Researcher: A proline in a loop beside several helices marks this site on our target, an alginate lyase domain-containing protein.

The target sequence is: MAAYLNGLAWIVTKSTTYSKRAIEFMNAWANTLQAHTNSNAPLQAGFAGSVWARAAELIKHTDAGWADADIAKFEDMLRDIYLPQVIVGAPGYNGNWELIMMEAATGISIFLDDHESYDEAMARFLDRAAAYIYLERASDGDMPHTAAVDAKWLKTNEDIIEFWNNQAIFNVSGLSQETCRDFEHTGYGLAAMSHVAETSRIQGRDLYQEDTGSRLRYGLEFHSKYTLGALQPEWLCNNETLSTYLGPATEIGFNALSYRLGYPMPSTEELTEKQRPAGALLFYGWETLTHLQN

The starting minibinder is: NFMEKVNIIVKFIFDIPDKELFFKVYKKELKALKKYFEDNDDDDDDDEEKIEIALLFLQLAMLQKKERGLTQKELTSLVDAIFSALGLF

Modelled complex:
């Protein structure tokens, strides 16, 4: 976080005070981790790896003066410690885990210029995203899709309903695998989908205009609606009380889907505007800063 | 909680229409946060909260750059105020 913060300050101000500080943090971490530090759980590696990859991209591709030898050390850290932990995914976990881990894996793969790892991460992301947000269209039918990695324990409709926290009725686009768990974790998943879609768009594939973009649009709008206090229908989560804190997960997706692509997202718009300038949650906010800077 | 209060303050600053008043309140609230962290004896090394607050104020400055026609010097002044107040150097 500190390296990323200083990297953003460098981009905004053009002051070398911040670029030098960002480089100091990145070099210190790469040296310390290689010498002694064991990696944490895969989800923690996903959170940290995404932020480090973003900080590194900001510094490497500007006039910051990051030395080639130090870049090579940082690349070794990402390649040997972070990437192996996140690229394997999270079969059997709630979907936000795998989405967050694939955000890290795609970001790290881009920084390393590792096309093979990027394609592997993207394929796993697309499969999970299709299993995370339900679409009422012909492609999903009466039941949500399952990720291929979950096939050995999600075999019946009852298995899927249980995995979806006992959501039994699927007739509205935008339901998440975690809607009936709570909106906070659903927000983590939606934010991760937005980050990977933005990464993919920059790489030349606009996922916002593909199946993933439709799922993200409906997912953001559905959860924004209930976060803003819409009356819960009896079929939603078996009429049990919703935990409706979505968090500031909407900014990136709203700007891409509504502002750029023109899709109407009135609840998402209202929530996003109310939350501005929010961005202090887990792994978003930097795209808002860079997205709005022209 | 504390971060909820910070988010309310940042939203209030975001909605200030006058440029000179925006600068004044932005810097005033950062000074108040500096004093809070200096006076709070529960957590002297809470760098994570300080970093989160710094990101909020950085976003606030960036979102106002184009709308208010901030010069590079003005923008640098807002960013420098963040790091000065929160001890991030």
């Amino acid at each position: 976080m500190a390296a990323y913060l200083n990297g953003l300050a460098w981009i905004v101000t053009k002051s070398t005070t911040y670029s030098k500080r960002a480089i100091e943090f990145m070099n210190a971490w790469a040296n310390t981790l290689q010498a002694h530090t064991n990696s944490n759980a895969p989800l923690q590696a996903g959170f940290a790896g995404s932020v480090w990859a973003r900080a590194a991209e900001l510094i490497k591709h500007t006039d910051a003066g990051w030395a080639d030898a130090d870049i090579a050390k940082f690349e070794d850290m990402l390649r040997d410690i972070y990437l192996p932990q996140v690229i394997v995914g999270a079969p059997g976990y709630n979907g936000n885990w795998e989405l967050i881990m694939m955000e890290a894996a795609t970001g790290i793969s881009i920084f390393l210029d590792d096309h093979e790892s990027y394609d592997e991460a993207m394929a796993r992301f697309l499969d999970r995203a299709a299993a995370y947000i339900y679409l009422e269209r012909a492609s999903d039918g009466d039941m949500p899709h399952t990720a291929a990695v979950d096939a050995k324990w999600l075999k019946t409709n009852e298995d899927i309903i249980e995995f979806w926290n006992n959501q039994a009725i699927f007739n509205v686009s935008g339901l998440s695998q975690e809607t009936c768990r709570d909106f906070e974790h659903t927000g983590y998943g939606l934010a991760a989908m937005s980050h990977v879609a933005e990464t993919s768009r920059i790489q030349g594939r606009d996922l916002y205009q593909e199946d993933t973009g439709s799922r993200l649009r409906y997912g953001l709008e559905f959860h924004s609606k209930y976060t803003l206090g819409a009356l819960q229908p009896e079929w939603l989560c078996n009429n049990e009380t919703l935990s409706t804190y979505l968090g500031p997960a909407t900014e990136i997706g709203f700007n891409a889907l509504s502002y750029r692509l023109g899709y109407p997202m009135p609840s998402t718009e209202e929530l996003t505007e109310k939350q501005r300038p929010a961005g202090a949650l887990l792994f978003y906010g930097w795209e808002t800063l860079t997205h709005l800077q022209n | 909680n504390f971060m909820e209060k910070v988010n309310i303050i940042v939203k209030f600053i975001f909605d200030i229409p006058d440029k000179e008043l925006f600068f004044k309140v932005y810097k005033k609230e950062l000074k108040a946060l500096k004093k809070y962290f200096e006076d709070n004896d529960d957590d002297d090394d809470d760098d994570e909260e300080k970093i989160e607050i710094a990101l909020l104020f950085l976003q606030l400055a960036m979102l106002q750059k184009k709308e208010r026609g901030l010069t590079q010097k003005e923008l640098t002044s807002l960013v420098d105020a963040i790091f000065s107040a929160l001890g991030l150097f």

Modeller: Every structure and binding outcome here is computed, with no experimental measurement behind it. That proline is target P277, touched by binder helices 1 and 3. Binder helices 3 and 4 also cover the target's N-terminal helical patch, including L5, L8, V12 and Y18.

Researcher: Mutations are always in the binder, and each round is compared with the best design so far, the reference. What does D80F+F89Y do?

Modeller: The modelled interface deteriorates sharply. In the reference, D80 on helix 4 hydrogen-bonds to target Y18, while the terminal F89 rests against target T17 and Y18. Phenylalanine cannot make D80's bond, which may matter, but the variant has no reliable placement to inspect.

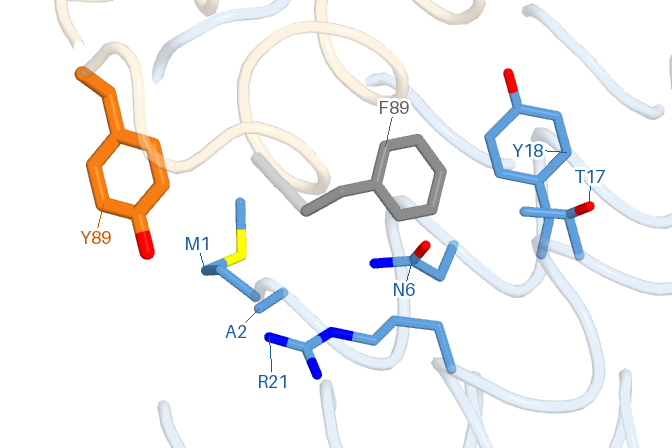
F89Y is overlaid on the reference pose near target T17 and Y18, with the old side chain gray, the new one orange and target residues blue. Dashes in these pictures mark polar contacts in a single prediction; a bond that most other predictions lack is treated as absent in the text.

Researcher: And L60Y+D80I?

Modeller: It is predicted to bind much worse, with no dependable pose. Isoleucine also cannot hydrogen-bond to target Y18, and tyrosine may crowd target P277, where L60 of helix 3 sits. Either could be responsible.

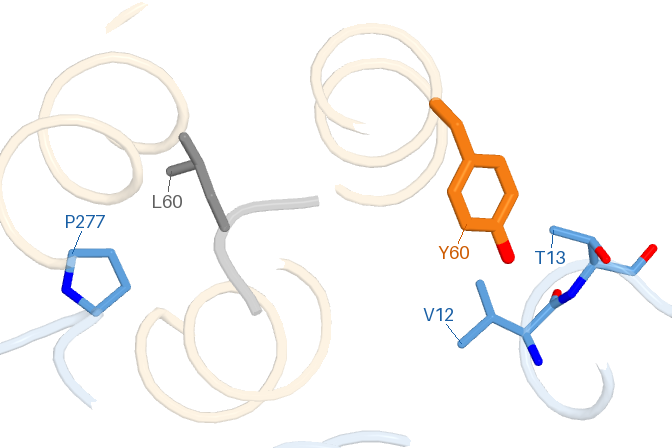
L60Y is overlaid on the reference pose near target P277.

Researcher: What about L58Y+D80E?

Modeller: That comes out far behind in the prediction, its position uncertain. L58 on helix 3 lies against target L8 and L289, where an aromatic ring may not fit. Glutamate keeps D80's charge, but its extra length could misalign the bond to target Y18.

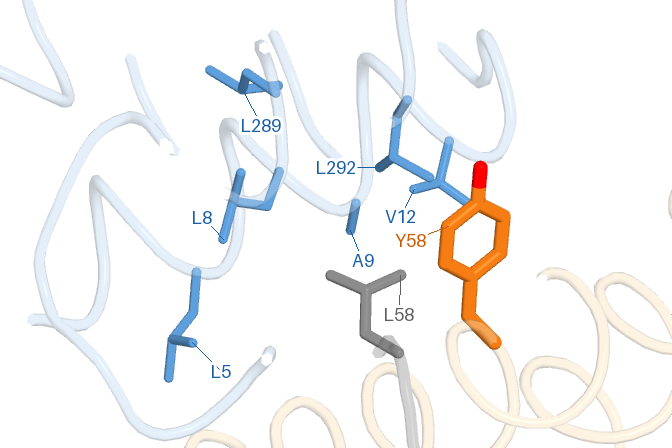
L58Y is shown with target L5, L8 and L289.

Researcher: How does F14K+Q72K fare?

Modeller: It is predicted to diminish binding greatly, and no trustworthy arrangement emerges. F14 on helix 1 touches target P277, and Q72 on helix 4 hydrogen-bonds to the backbone of target V12 and T13. Charged, flexible lysines may replace both poorly.

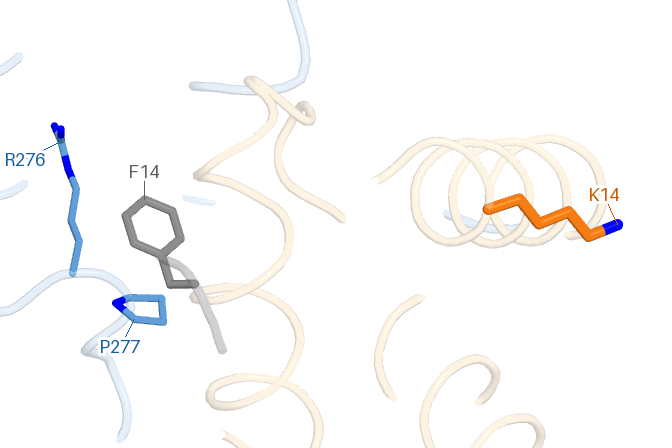
F14K is overlaid on the reference pose beside target R276 and P277.

Researcher: What happens with N7Q+I51Q?

Modeller: The modelled interface improves, making this the reference. On helix 3, I51 touches target M1 and A2, whereas Q51 touches M1 and L5. A long polar side chain may suit this edge by the target's terminus. Position 7 on helix 1 has no persistent contact either way, though its contribution cannot be excluded.

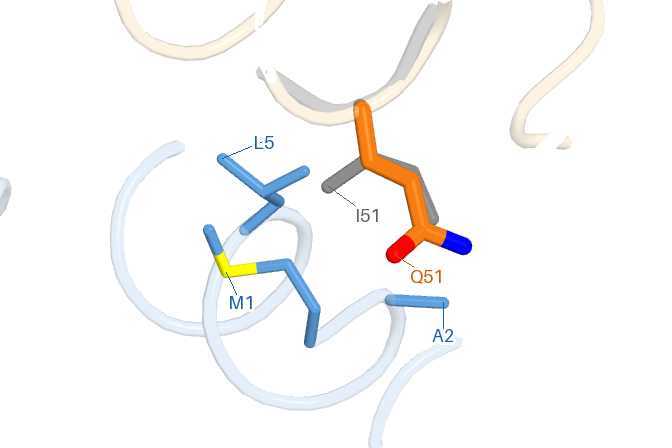
I51Q is shown with target M1, A2 and L5.

Researcher: And Q59K+M62D+Q72D?

Modeller: Predicted binding is about unchanged, so the reference stays. On helix 3, Q59 only grazes the target loop, while K59 lies against P277, A280 and L282 there and hydrogen-bonds to the backbone of A278 and A280. D62 keeps methionine's contact with target V12 and adds L282. However, D72 loses glutamine's backbone bonds, so gains and losses may cancel.

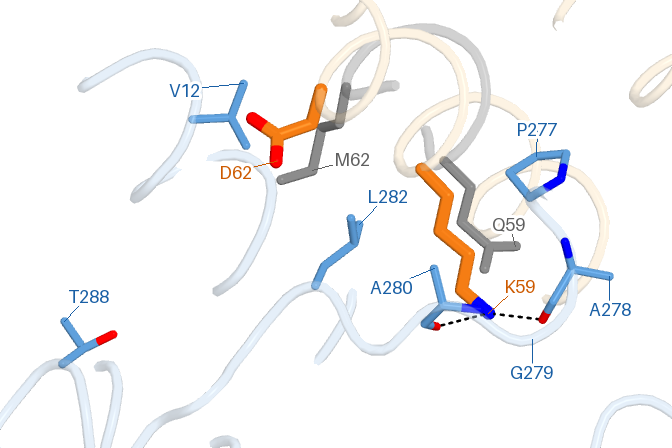
Q59K and M62D are shown with target V12, P277, A280 and L282.

Researcher: What does L58K+V79I give?

Modeller: A large deterioration of the modelled interface, with no clear docking. Lysine puts a charge where L58 meets the hydrophobic target L8. V79 on helix 4 nestles among target A9, T13 and Y18, possibly leaving little room for isoleucine.

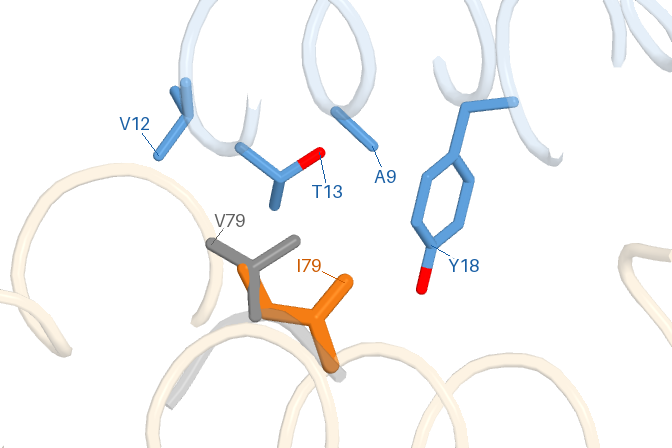
V79I is shown with target A9, T13 and Y18.

Researcher: How about F14M+L75W+T76L?

Modeller: It comes out far behind in the prediction. M14 still touches target R276 and P277. On helix 4, L76 keeps threonine's contact with target T13, while W75 retains target V12, bonds to its backbone and reaches T13. Binder L58 gains target L281, but Q72 loses its bond to target V12, and V79 loses target A9. Perhaps the added bulk displaces helix 4.

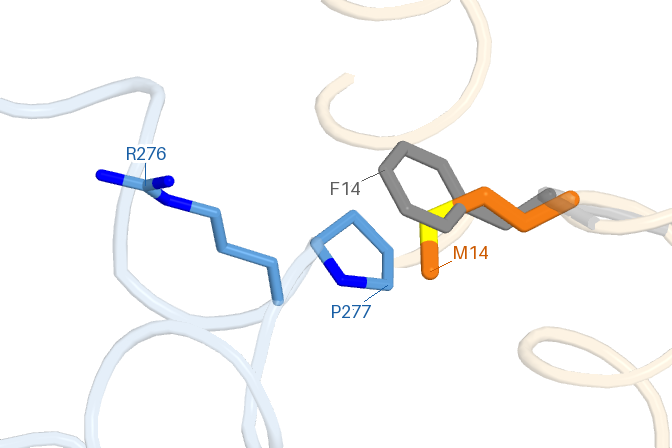
F14M is shown with target R276 and P277.

Researcher: And V10A+K11R+K73E?

Modeller: This is predicted to boost binding and becomes the reference. On helix 1, K11 merely brushes target E273, K274 and R276, whereas R11 hydrogen-bonds to their backbone, a job suited to arginine's broad donor group. A10 touches target P277 less than valine does, while binder L56 gains contact with that proline and Q59 bonds to its backbone. The smaller residue may let the loop settle closer. Position 73 on helix 4 makes no lasting contact before or after, and no mutation can take sole credit.

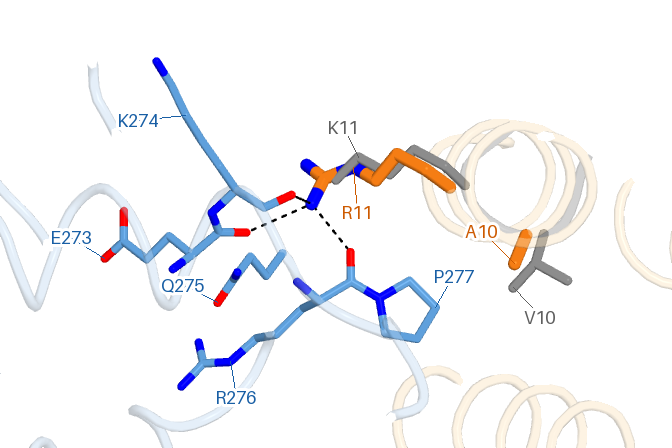
K11R and V10A are shown with target E273, K274, R276 and P277.

Researcher: What follows from F14Y+E52D?

Modeller: The prediction is roughly level, and neither is kept. Y14 touches target R276 and P277 as phenylalanine does, and position 52 on helix 3 has no stable contact with either acid. Binder R11 loses its backbone bond to target K274, at little apparent cost.

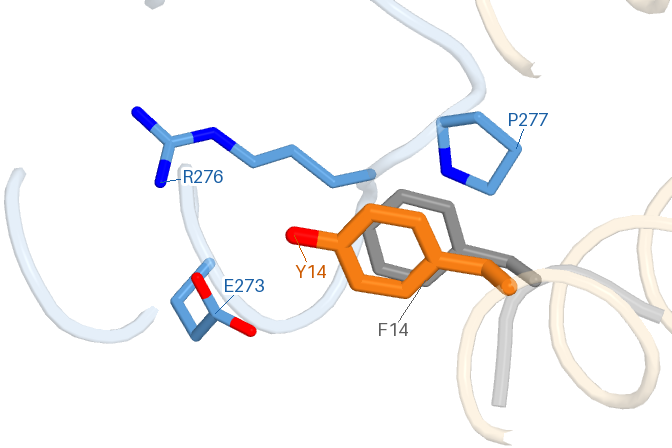
F14Y is shown with target E273, R276 and P277.

Researcher: And R11F+L75I?

Modeller: It is predicted to bind far worse and cannot be placed with confidence. Phenylalanine cannot supply R11's hydrogen bonds to the target backbone, a plausible cause. Isoleucine's different branching might also disturb L75's fit against target V12.

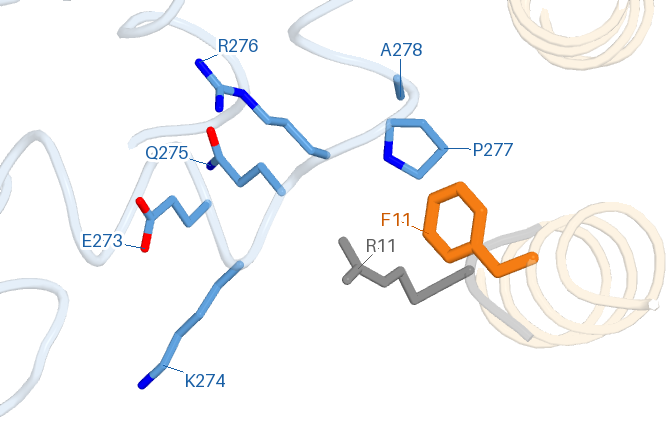
R11F is shown with target E273, K274 and R276.

Researcher: What about L55E+L58D?

Modeller: The modelled interface deteriorates severely, leaving no credible pose. These helix 3 leucines cover target L5 and L8, respectively. Burying carboxylates against those hydrocarbon side chains is probably costly, since nothing there replaces the water they shed.

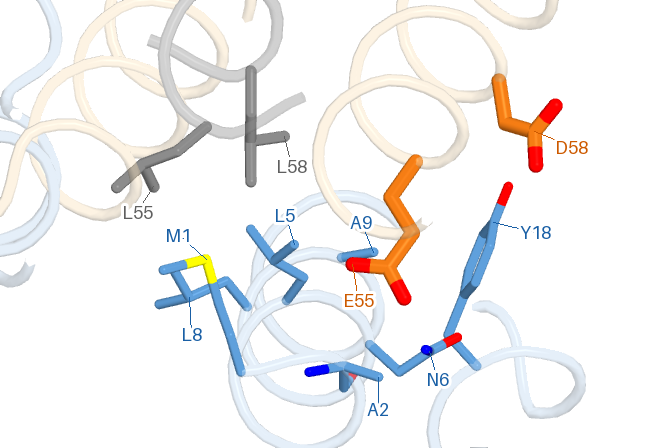
L55E and L58D are overlaid on the reference pose near target L5 and L8.

Researcher: How does L58K+M62F do?

Modeller: It falls far behind in the prediction, with its placement unresolved. L58 again gives way to a charge beside target L8, and a rigid ring may fit target V12 and L289 less well than flexible M62. Every replacement of L58 accompanies a large loss, though always alongside another mutation.

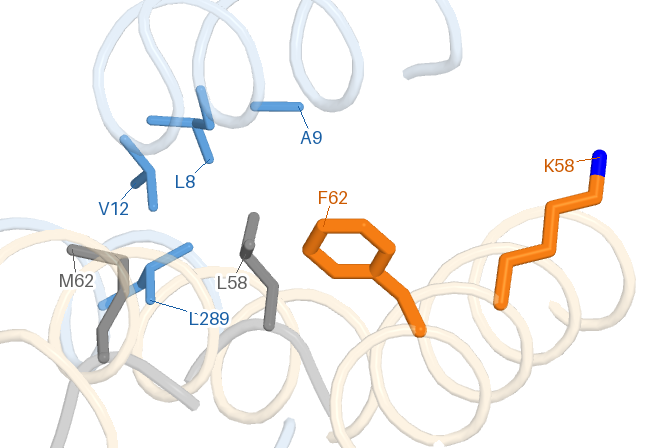
M62F and L58K are overlaid on the reference pose near target L8, V12 and L289.

Researcher: And F14Y+K66R?

Modeller: That comes out ahead in the prediction and becomes the reference. Y14 keeps target R276 but leaves P277. On helix 3, K66 has no regular contact, while R66 approaches target R276, a normally repulsive pairing. Elsewhere, binder Q51 gains target A2, and binder L88 gains target Y18 and R21. Binder Q59 loses its bond to target P277, while M62 and V79 lose target V12 and Y18, respectively. The mutated residues' own contacts do not explain the gain, and F14Y also appears in a level round.

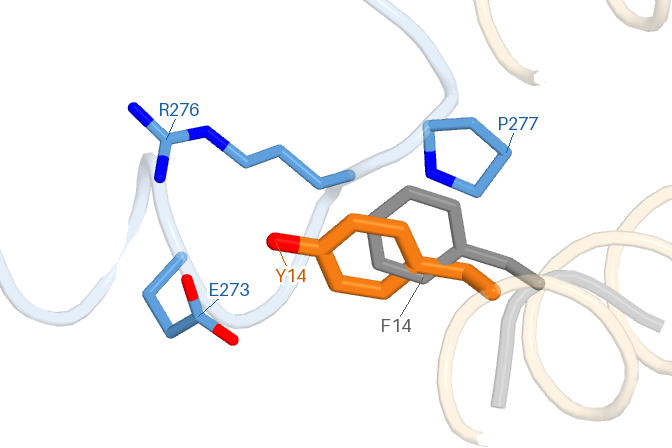
F14Y is shown beside target E273, R276 and P277.

Researcher: Which design is best overall?

Modeller: The one carrying N7Q+V10A+K11R+F14Y+I51Q+K66R+K73E. It is predicted to bind far better than the start, with a confidently modelled interface.

Its sequence is: NFMEKVQIIARFIYDIPDKELFFKVYKKELKALKKYFEDNDDDDDDDEEKQEIALLFLQLAMLQKRERGLTQEELTSLVDAIFSALGLF

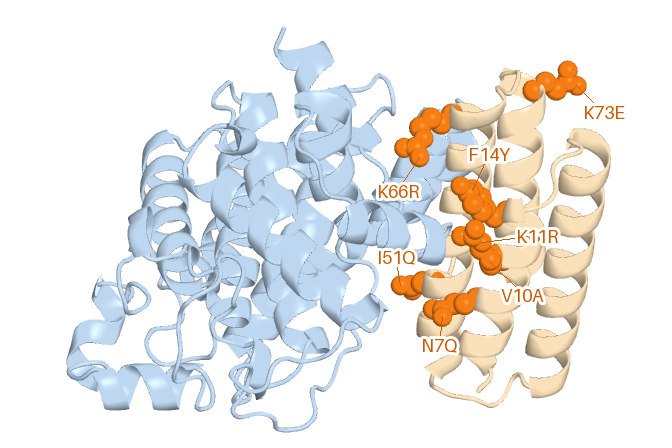
The whole final complex shows the target in pale blue and the binder in pale orange, with side chains that differ from the start as orange spheres.

Researcher: What does this target want from a binder?

Modeller: Since mutations come in groups, individual preferences are inferences. On the helical patch, the predictions favor hydrophobic side chains: binder L55 and L58 against target L5 and L8, and binder L75, V79 and F83 over target V12, A9 and Y18. They also favor keeping binder Q72 and D80, which hydrogen-bond to the target's V12 backbone and Y18.

Around target P277, they favor a small binder A10, leucines at 56, 60 and 63, and R11 donating hydrogen bonds to the target backbone and forming a salt bridge with E273. In the best model, target R276 meets an aromatic ring at binder position 14 and the acid of binder E67, while polar binder Q51 suits the target's N-terminal edge.

The predictions argue against charges at binder positions 55 and 58, extra bulk along helix 4's contact face, and nonpolar replacements for binder R11 or D80.